User: The target is adenylate kinase: MMRLVFLGPPGAGKGTQAKILSESLNIPHISTGDIFRYNIENKTELGREASEFMNRGFLVPDKITNAMVLNRLSMDDCKNGYILDGYPRTINQAEFLDSMQEINHAVYFYLRDEIAIERLMSRAKQESRSDDSPEVIKNRLQVYKEQTQPLINYYKERGTLLEIDAGAGITMISKDVRRALKLS

The starting minibinder is: MKTIKELLIEAVERLTPMENVKTEGKVGGGVITDEGFFYSAEDIKAGKMSKDELYDMFADLNAALQ

A model of the two together, with the target as the first chain:
């Protein structure tokens, strides 16, 4: 049983690591976007409720988002665990998740700002996108960090946080994740 | 019925004025995907994001703006 939350800034390679571990453990990698897309495009009751807010230009309340997540995690493919990506994003969502599920670990992929900026700038140039300034990217990273730090503290205080240095290569990071999870 | 693209643009525009006050005075906002790709509001309007990327970024901003 392995119920995991993945945390990390853009450019940390969190999604790549989630796919690797998902395949290794035969547990689903679940993003919040996947959950929204499923409910909206299949016109589930929750998807219709969410669409009513969205069509009026309102945010979808956490009550609806939380219900969508709970429904997804109750499916048969989640019986042996899962990797959540993009949820929780807030303390309120983390508290809701813990009230309904026993999360084994929150895996935090940390990356020094200068490395994150370098990676994000390199990708912008590779796609022939000119003109994202380092300052815009730095600001986006700062917003991410301010919103994520309380969540990191939440899991650290509960003894479930695992910190992984995402500055290494893909294979080394994957080995570090497995070691932290006490897997062979 | 609004498309996920239109909804993401609206979410980005809600966030952008507050976050871009300190940058060169240019109107500019967008999203950075988990893979590290930056899309401005204009990139989104031009259809440069996949549907999976649109949903991922909408879900992220929806949580962040609560």
């Amino acid at each position: 049983m392995m119920r995991l939350v993945f945390l990390g800034p853009p450019g940390a390679g969190k999604g790549t690591q989630a796919k690797i571990l998902s395949e290794s453990l035969n547990i689903p990698h679940i993003s919040t976007g996947d959950i929204f897309r499923y409910n909206i495009e299949n016109k589930t009751e929750l998807g219709r409720e969410a669409s009513e807010f969205m069509n009026r230009g309102f945010l979808v309340p956490d009550k609806i988002t939380n219900a969508m997540v709970l429904n997804r995690l109750s499916m048969d493919d989640c019986k042996n665990g899962y990797i959540l990506d993009g949820y929780p994003r807030t303390i309120n969502q983390a508290e809701f998740l813990d009230s309904m599920q026993e999360i084994n670990h929150a895996v935090y992929f940390y990356l020094r700002d200068e490395i994150a900026i370098e990676r994000l700038m390199s990708r912008a140039k590779q796609e022939s996108r000119s003109d994202d300034s380092p300052e815009v990217i730095k600001n986006r990273l700062q917003v991410y960090k301010e919103q994520t730090q309380p969540l990191i503290n939440y899991y650290k205080e509960r003894g479930t946080l695992l910190e992984i240095d995402a500055g290494a290569g893909i294979t080394m990071i994957s080995k570090d994740v497995r070691r932290a999870l006490k897997l062979s | 019925m609004k498309t996920i693209k239109e909804l993401l643009i609206e979410a980005v525009e809600r966030l952008t004025p507050m976050e871009n006050v300190k940058t060169e005075g240019k109107v500019g906002g967008g999203v950075i995907t988990d893979e590290g790709f930056f899309y401005s509001a204009e990139d989104i309007k031009a259809g440069k994001m996949s549907k999976d990327e649109l949903y991922d970024m909408f879900a992220d901003l929806n949580a962040a703006l609560q």

All structures and effects here come from comparing computed predictions, not from measurements.

Is the binder mutant F38→H/N62→L/Q66→W better, worse, or the same as the starting design?

Model: Far worse, by prediction. Originally, binder F38, on the second strand, rests against target D132, while binder N62 and Q66, near the C-terminus, touch target L59 and hydrogen-bond to the V60 backbone. The mutant cannot be placed reliably, so contacts cannot show which substitution matters. The starting design remains the baseline.

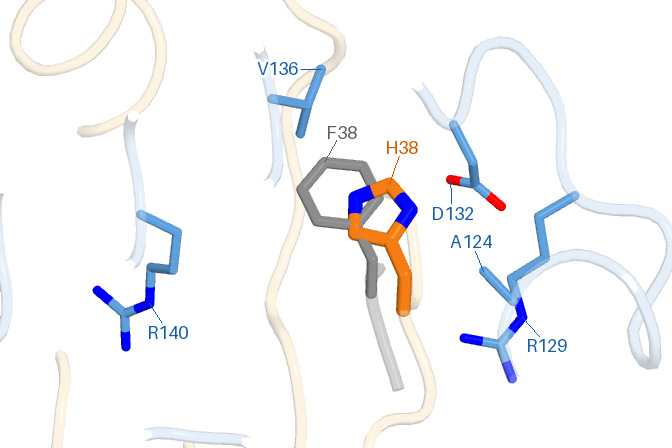
Binder F38→H near target R129, D132 and R140, with the old side chain gray, the new one orange and target residues blue. Each close-up shows one of several predicted models, with close polar atoms joined by dashes; some don't hold up in repeat predictions, and the text doesn't count them.

User: Does F37→Y gain or lose affinity?

Model: Neither; predicted affinity is about the same. This second-strand ring trades contact with target E127 for R123, and binder D56 loses its hydrogen bond to the target's G33 backbone. The baseline stays.

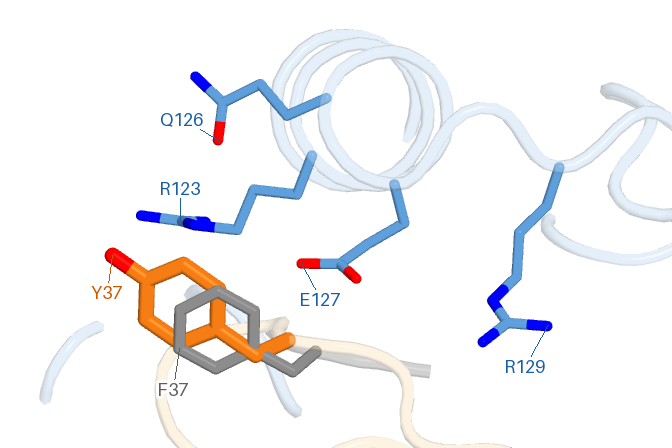
Binder F37→Y near target R123 and E127.

User: Characterize the effect of F37→H/A41→V/S50→T.

Model: Favorable: modelled binding improves, making this the baseline. Where phenylalanine simply touched target E127, histidine hydrogen-bonds to it and lies against R123. A polar ring plausibly suits these charged neighbors. Binder positions 41, in the second helix, and 50, in a loop, make no lasting target contact before or after, but histidine's contribution is not isolated.

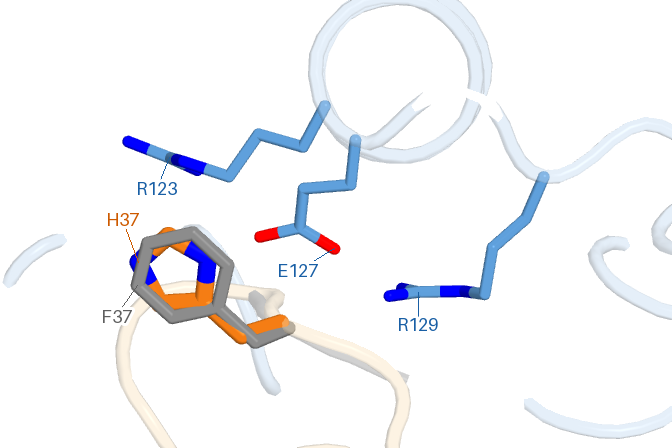
Binder F37→H near target R123, E127 and R129.

User: What's the verdict on R14→F?

Model: Unfavorable: weaker predicted binding. Binder R14, in the first helix, hydrogen-bonds to the target's G57 backbone and touches L59. Phenylalanine's ring cannot donate that bond and finds no stable contact, which probably explains the loss. R14 stays.

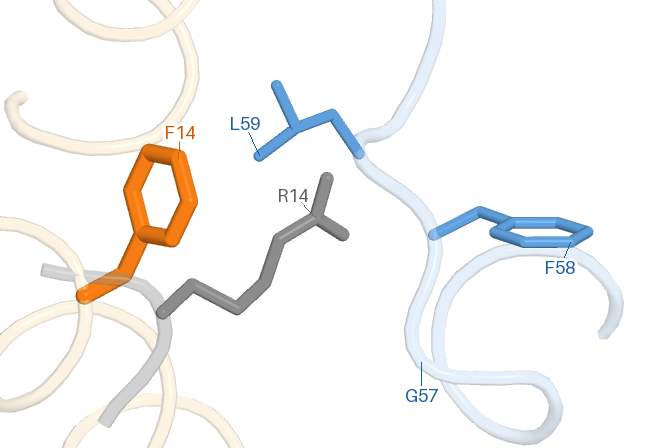
Binder R14→F near target G57, F58 and L59.

User: Is binding impaired by K51→L?

Model: Not at all; it's predicted to be greatly enhanced, and this becomes the baseline. Binder K51, in the third helix, forms a salt bridge with target E41 but sits near the positive R37. Leucine gives up the bridge and still touches R37, perhaps relieving repulsion. The binder also shifts, bringing its I4 against target I40 and E41, so the gain may not be purely local.

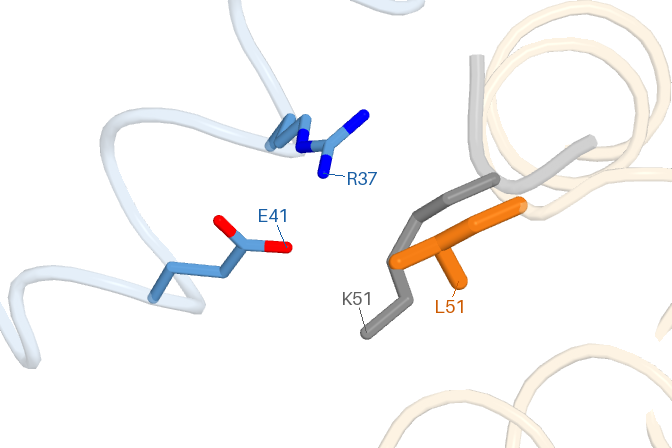
Binder K51→L near target R37 and E41.

User: Is the effect of R14→T/G30→F/D60→E positive, negative, or null?

Model: Strongly negative for computed affinity, so the baseline holds. Binder T14 loses arginine's bond to target G57. In a binder loop, F30 leans on target V136, while third-helix E60 keeps the salt bridge to target R89 and adds one to R140. Losing R14 may outweigh these additions, as may replacing a flexible glycine.

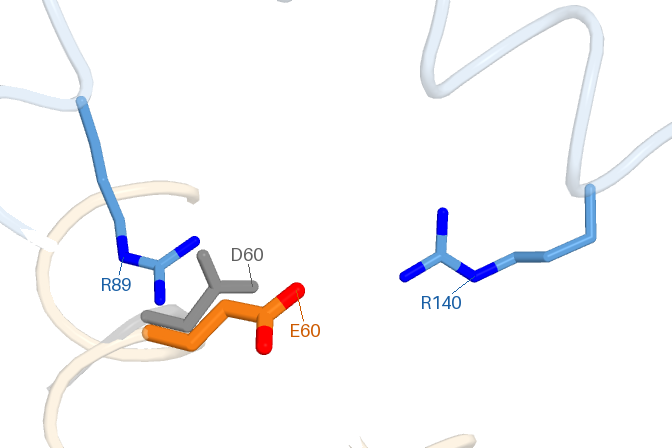
Binder D60→E near target R89 and R140.

User: Is R14→E/I32→R/E35→Q better, worse, or the same as the baseline?

Model: Far worse in the prediction, and it is dropped. No dependable pose emerges, so the new contacts are unknown. Binder I32, on the first strand, normally nestles among target P10, L120, I137 and R140, a largely nonpolar patch likely to disfavor arginine. The mutant also reverses the charge at binder position 14, whereas the loop residue E35 only grazed the target.

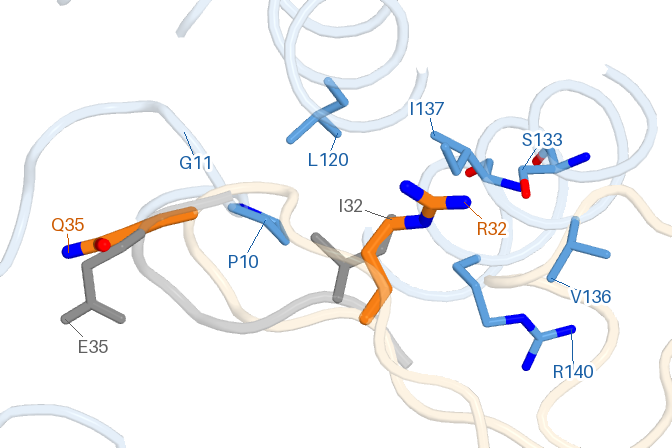
Binder I32→R/E35→Q, laid onto the earlier pose, near target P10, L120, I137 and R140.

User: Does T16→I/E19→Y/L51→K gain or lose affinity?

Model: It gains predicted affinity and becomes the baseline. In the binder's first helix, position 16 stays off the target, while 19 exchanges contacts with target V136, N139 and R140 for a hydrogen bond to R89. Binder T23 and K26 now meet target V143, and binder K51 again pairs with target E41. Since leucine alone was much better earlier, the other substitutions may offset lysine's return or change what suits that position.

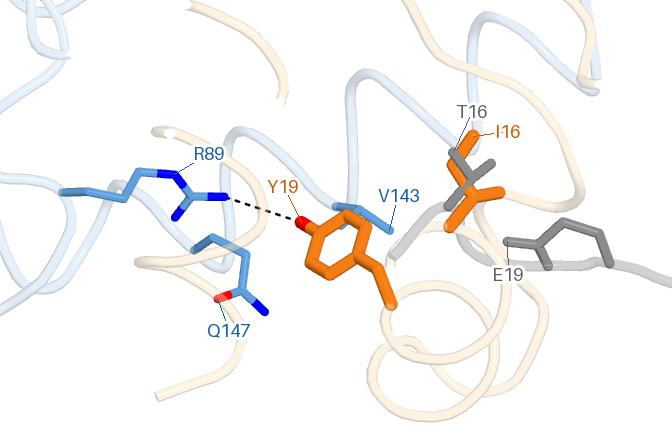
Binder E19→Y/T16→I, with the old binder laid onto the new pose, near target R89, V143 and Q147.

User: Characterize the effect of K26→R/A63→L/Q66→S.

Model: Neutral: expected binding is essentially unaltered, and the baseline stays. Binder R26, in a loop, adds a salt bridge to target E146, and third-helix L63 reaches beyond target R89 to T32, T65, Y87 and Q93. Binder S66, however, loses glutamine's hydrogen bonds to the target backbone at V60 and D62. Gains and losses may cancel.

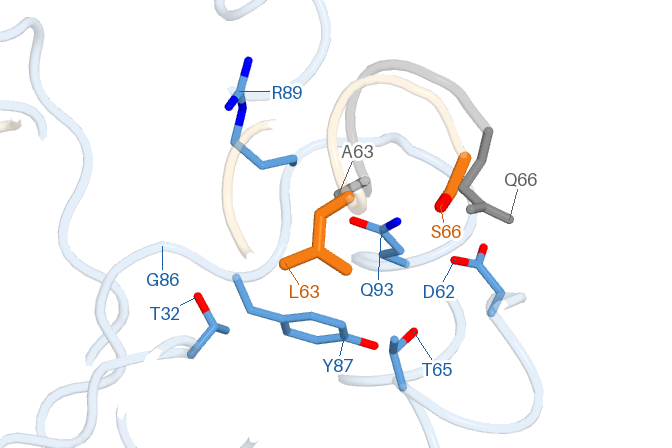
Binder A63→L/Q66→S near target T32, D62, T65, Y87, R89 and Q93.

User: What's the verdict on Y55→F?

Model: Indifferent: no real change in predicted binding. Either ring, on the binder's third helix, sits against target G33, F36 and R37. Removing the hydroxyl costs a hydrogen bond to target E41, while contact with I40 appears, suggesting that the hydroxyl is dispensable. Y55 stays.

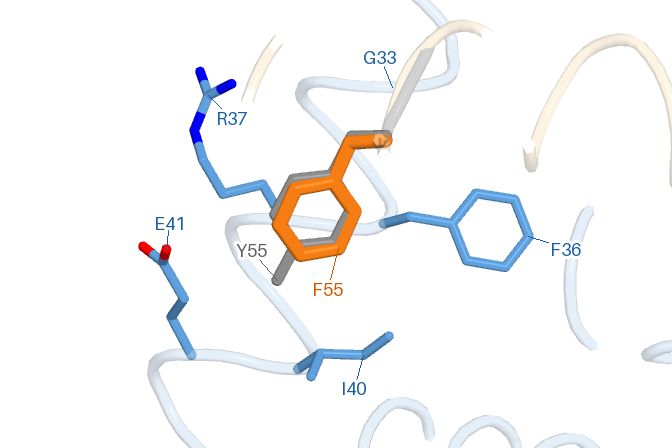
Binder Y55→F near target G33, F36, R37, I40 and E41.

User: Is binding impaired by K2→L/K26→D/F58→W?

Model: Yes, severely, according to the prediction, so the baseline stands. Binder D26 loses lysine's contact with target V143, while position 2 only brushes the target either way. In the third helix, W58 meets the same target residues as phenylalanine: F36, M54 and V60. The lost contact or tryptophan's bulk could be responsible, but the contacts do not settle it.

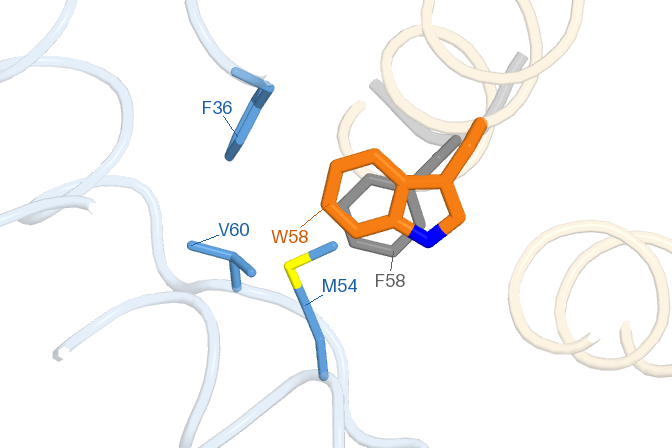
Binder F58→W near target F36, M54 and V60.

User: Is the effect of T33→I/D43→L/K51→Q positive, negative, or null?

Model: Negative, with a large drop in modelled affinity, so none is kept. The salt bridge from binder D43, in the second helix, to target R129 becomes simple packing, and that from binder K51 to target E41 becomes a hydrogen bond. Binder position 33 loses its faint touch on target P10. Because K51→L did well without a bridge, the changes at 43 or 33 seem likelier causes.

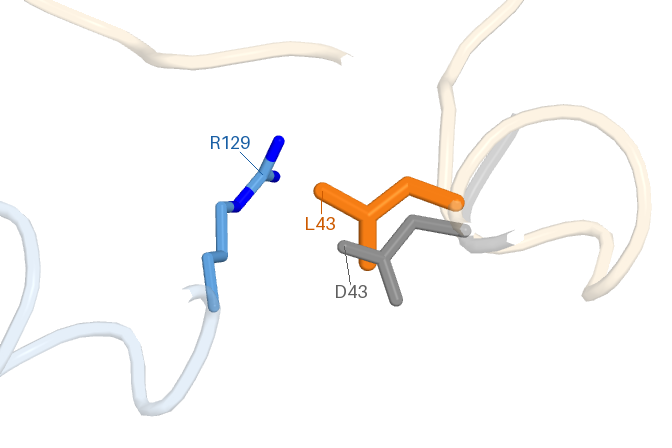
Binder D43→L near target R129.

User: Is Y55→F/A59→F/A64→V better, worse, or the same as the baseline?

Model: Worse, as computed, and it is set aside. All three lie in the binder's third helix. F55 again loses the bond to target E41, a neutral change on its own, and position 64 hardly reaches the target. Binder F59 keeps alanine's contacts with target T32 and F36 and adds T65 and Y87, possibly crowding a site suited to something small.

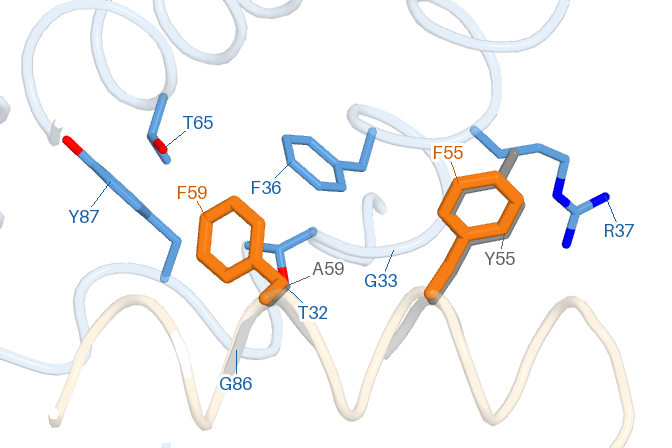
Binder Y55→F/A59→F near target T32, F36, R37, T65 and Y87.

User: Does D56→N gain or lose affinity?

Model: Neither; affinity is predicted to be roughly conserved. Both side chains hydrogen-bond from the binder's third helix to target S31 and the G33 backbone, so these bonds apparently need no negative charge. D56 stays.

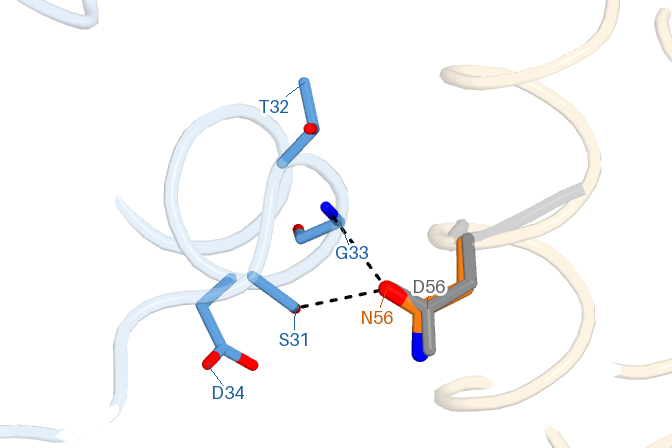
Binder D56→N near target S31, G33 and D34.

User: Characterize the effect of G29→Q/G36→D/F38→T.

Model: Unfavorable: predicted binding suffers, and the baseline is unchanged. Binder loop position 29 loses its backbone hydrogen bond to target R140, and the smaller T38 gives up phenylalanine's packing against target D132 and R140. Binder D36, on the second strand, bonds to the target's G11 backbone, perhaps displacing binder D34, which loses its links to target G11 and K14. Any of these could contribute.

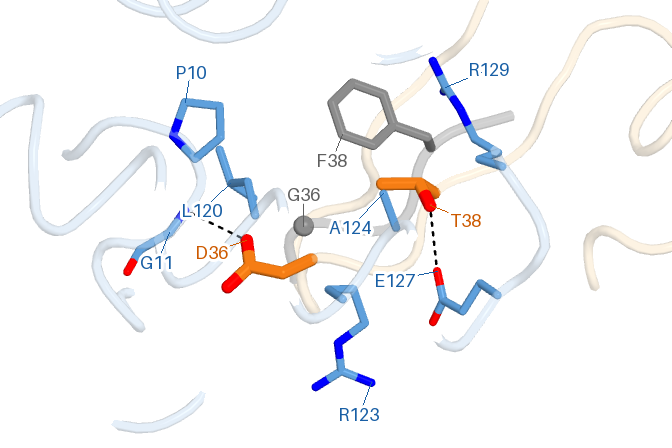
Binder F38→T/G36→D near target G11, L120, E127 and R129.

User: Which design is best overall?

Model: The one carrying T16→I/E19→Y/F37→H/A41→V/S50→T, with position 51 back to lysine. It is predicted to bind far better than the start, with a confidently modelled interface: MKTIKELLIEAVERLIPMYNVKTEGKVGGGVITDEGHFYSVEDIKAGKMTKDELYDMFADLNAALQ

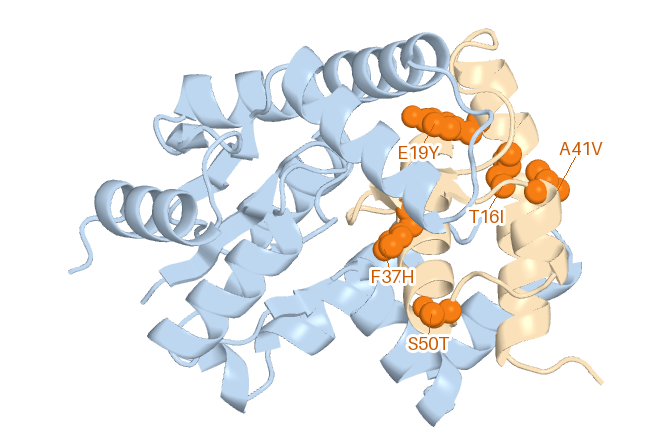
The whole final complex, with the target pale blue, the binder pale orange and side chains that differ from the start as orange spheres.

User: What does this target want from a binder?

Model: The predictions favor a third helix with an aromatic ring at 55 against target F36 and R37, phenylalanine at 58 against target M54 and V60, and probably a small residue at 59. Around these sit a hydrogen-bonding side chain at binder 56 and acids at 52 and 60, facing target R37 and R89. Binder position 51 depends on context, with leucine and lysine each appearing in an improved design.

Elsewhere on the binder, they favor arginine at 14, beside target G57. Combined substitutions suggest, less firmly, tyrosine at 19, a long basic side chain at 26, a nonpolar one at 32, histidine at 37, phenylalanine at 38 and an acid at 43 for target R129.

They caution against replacing binder R14 or F38, putting charge at 32, enlarging 58 or 59, or substituting the glycines at 29, 30 and 36, though only R14 among these is changed alone. Extra contacts do not by themselves mean stronger predicted binding.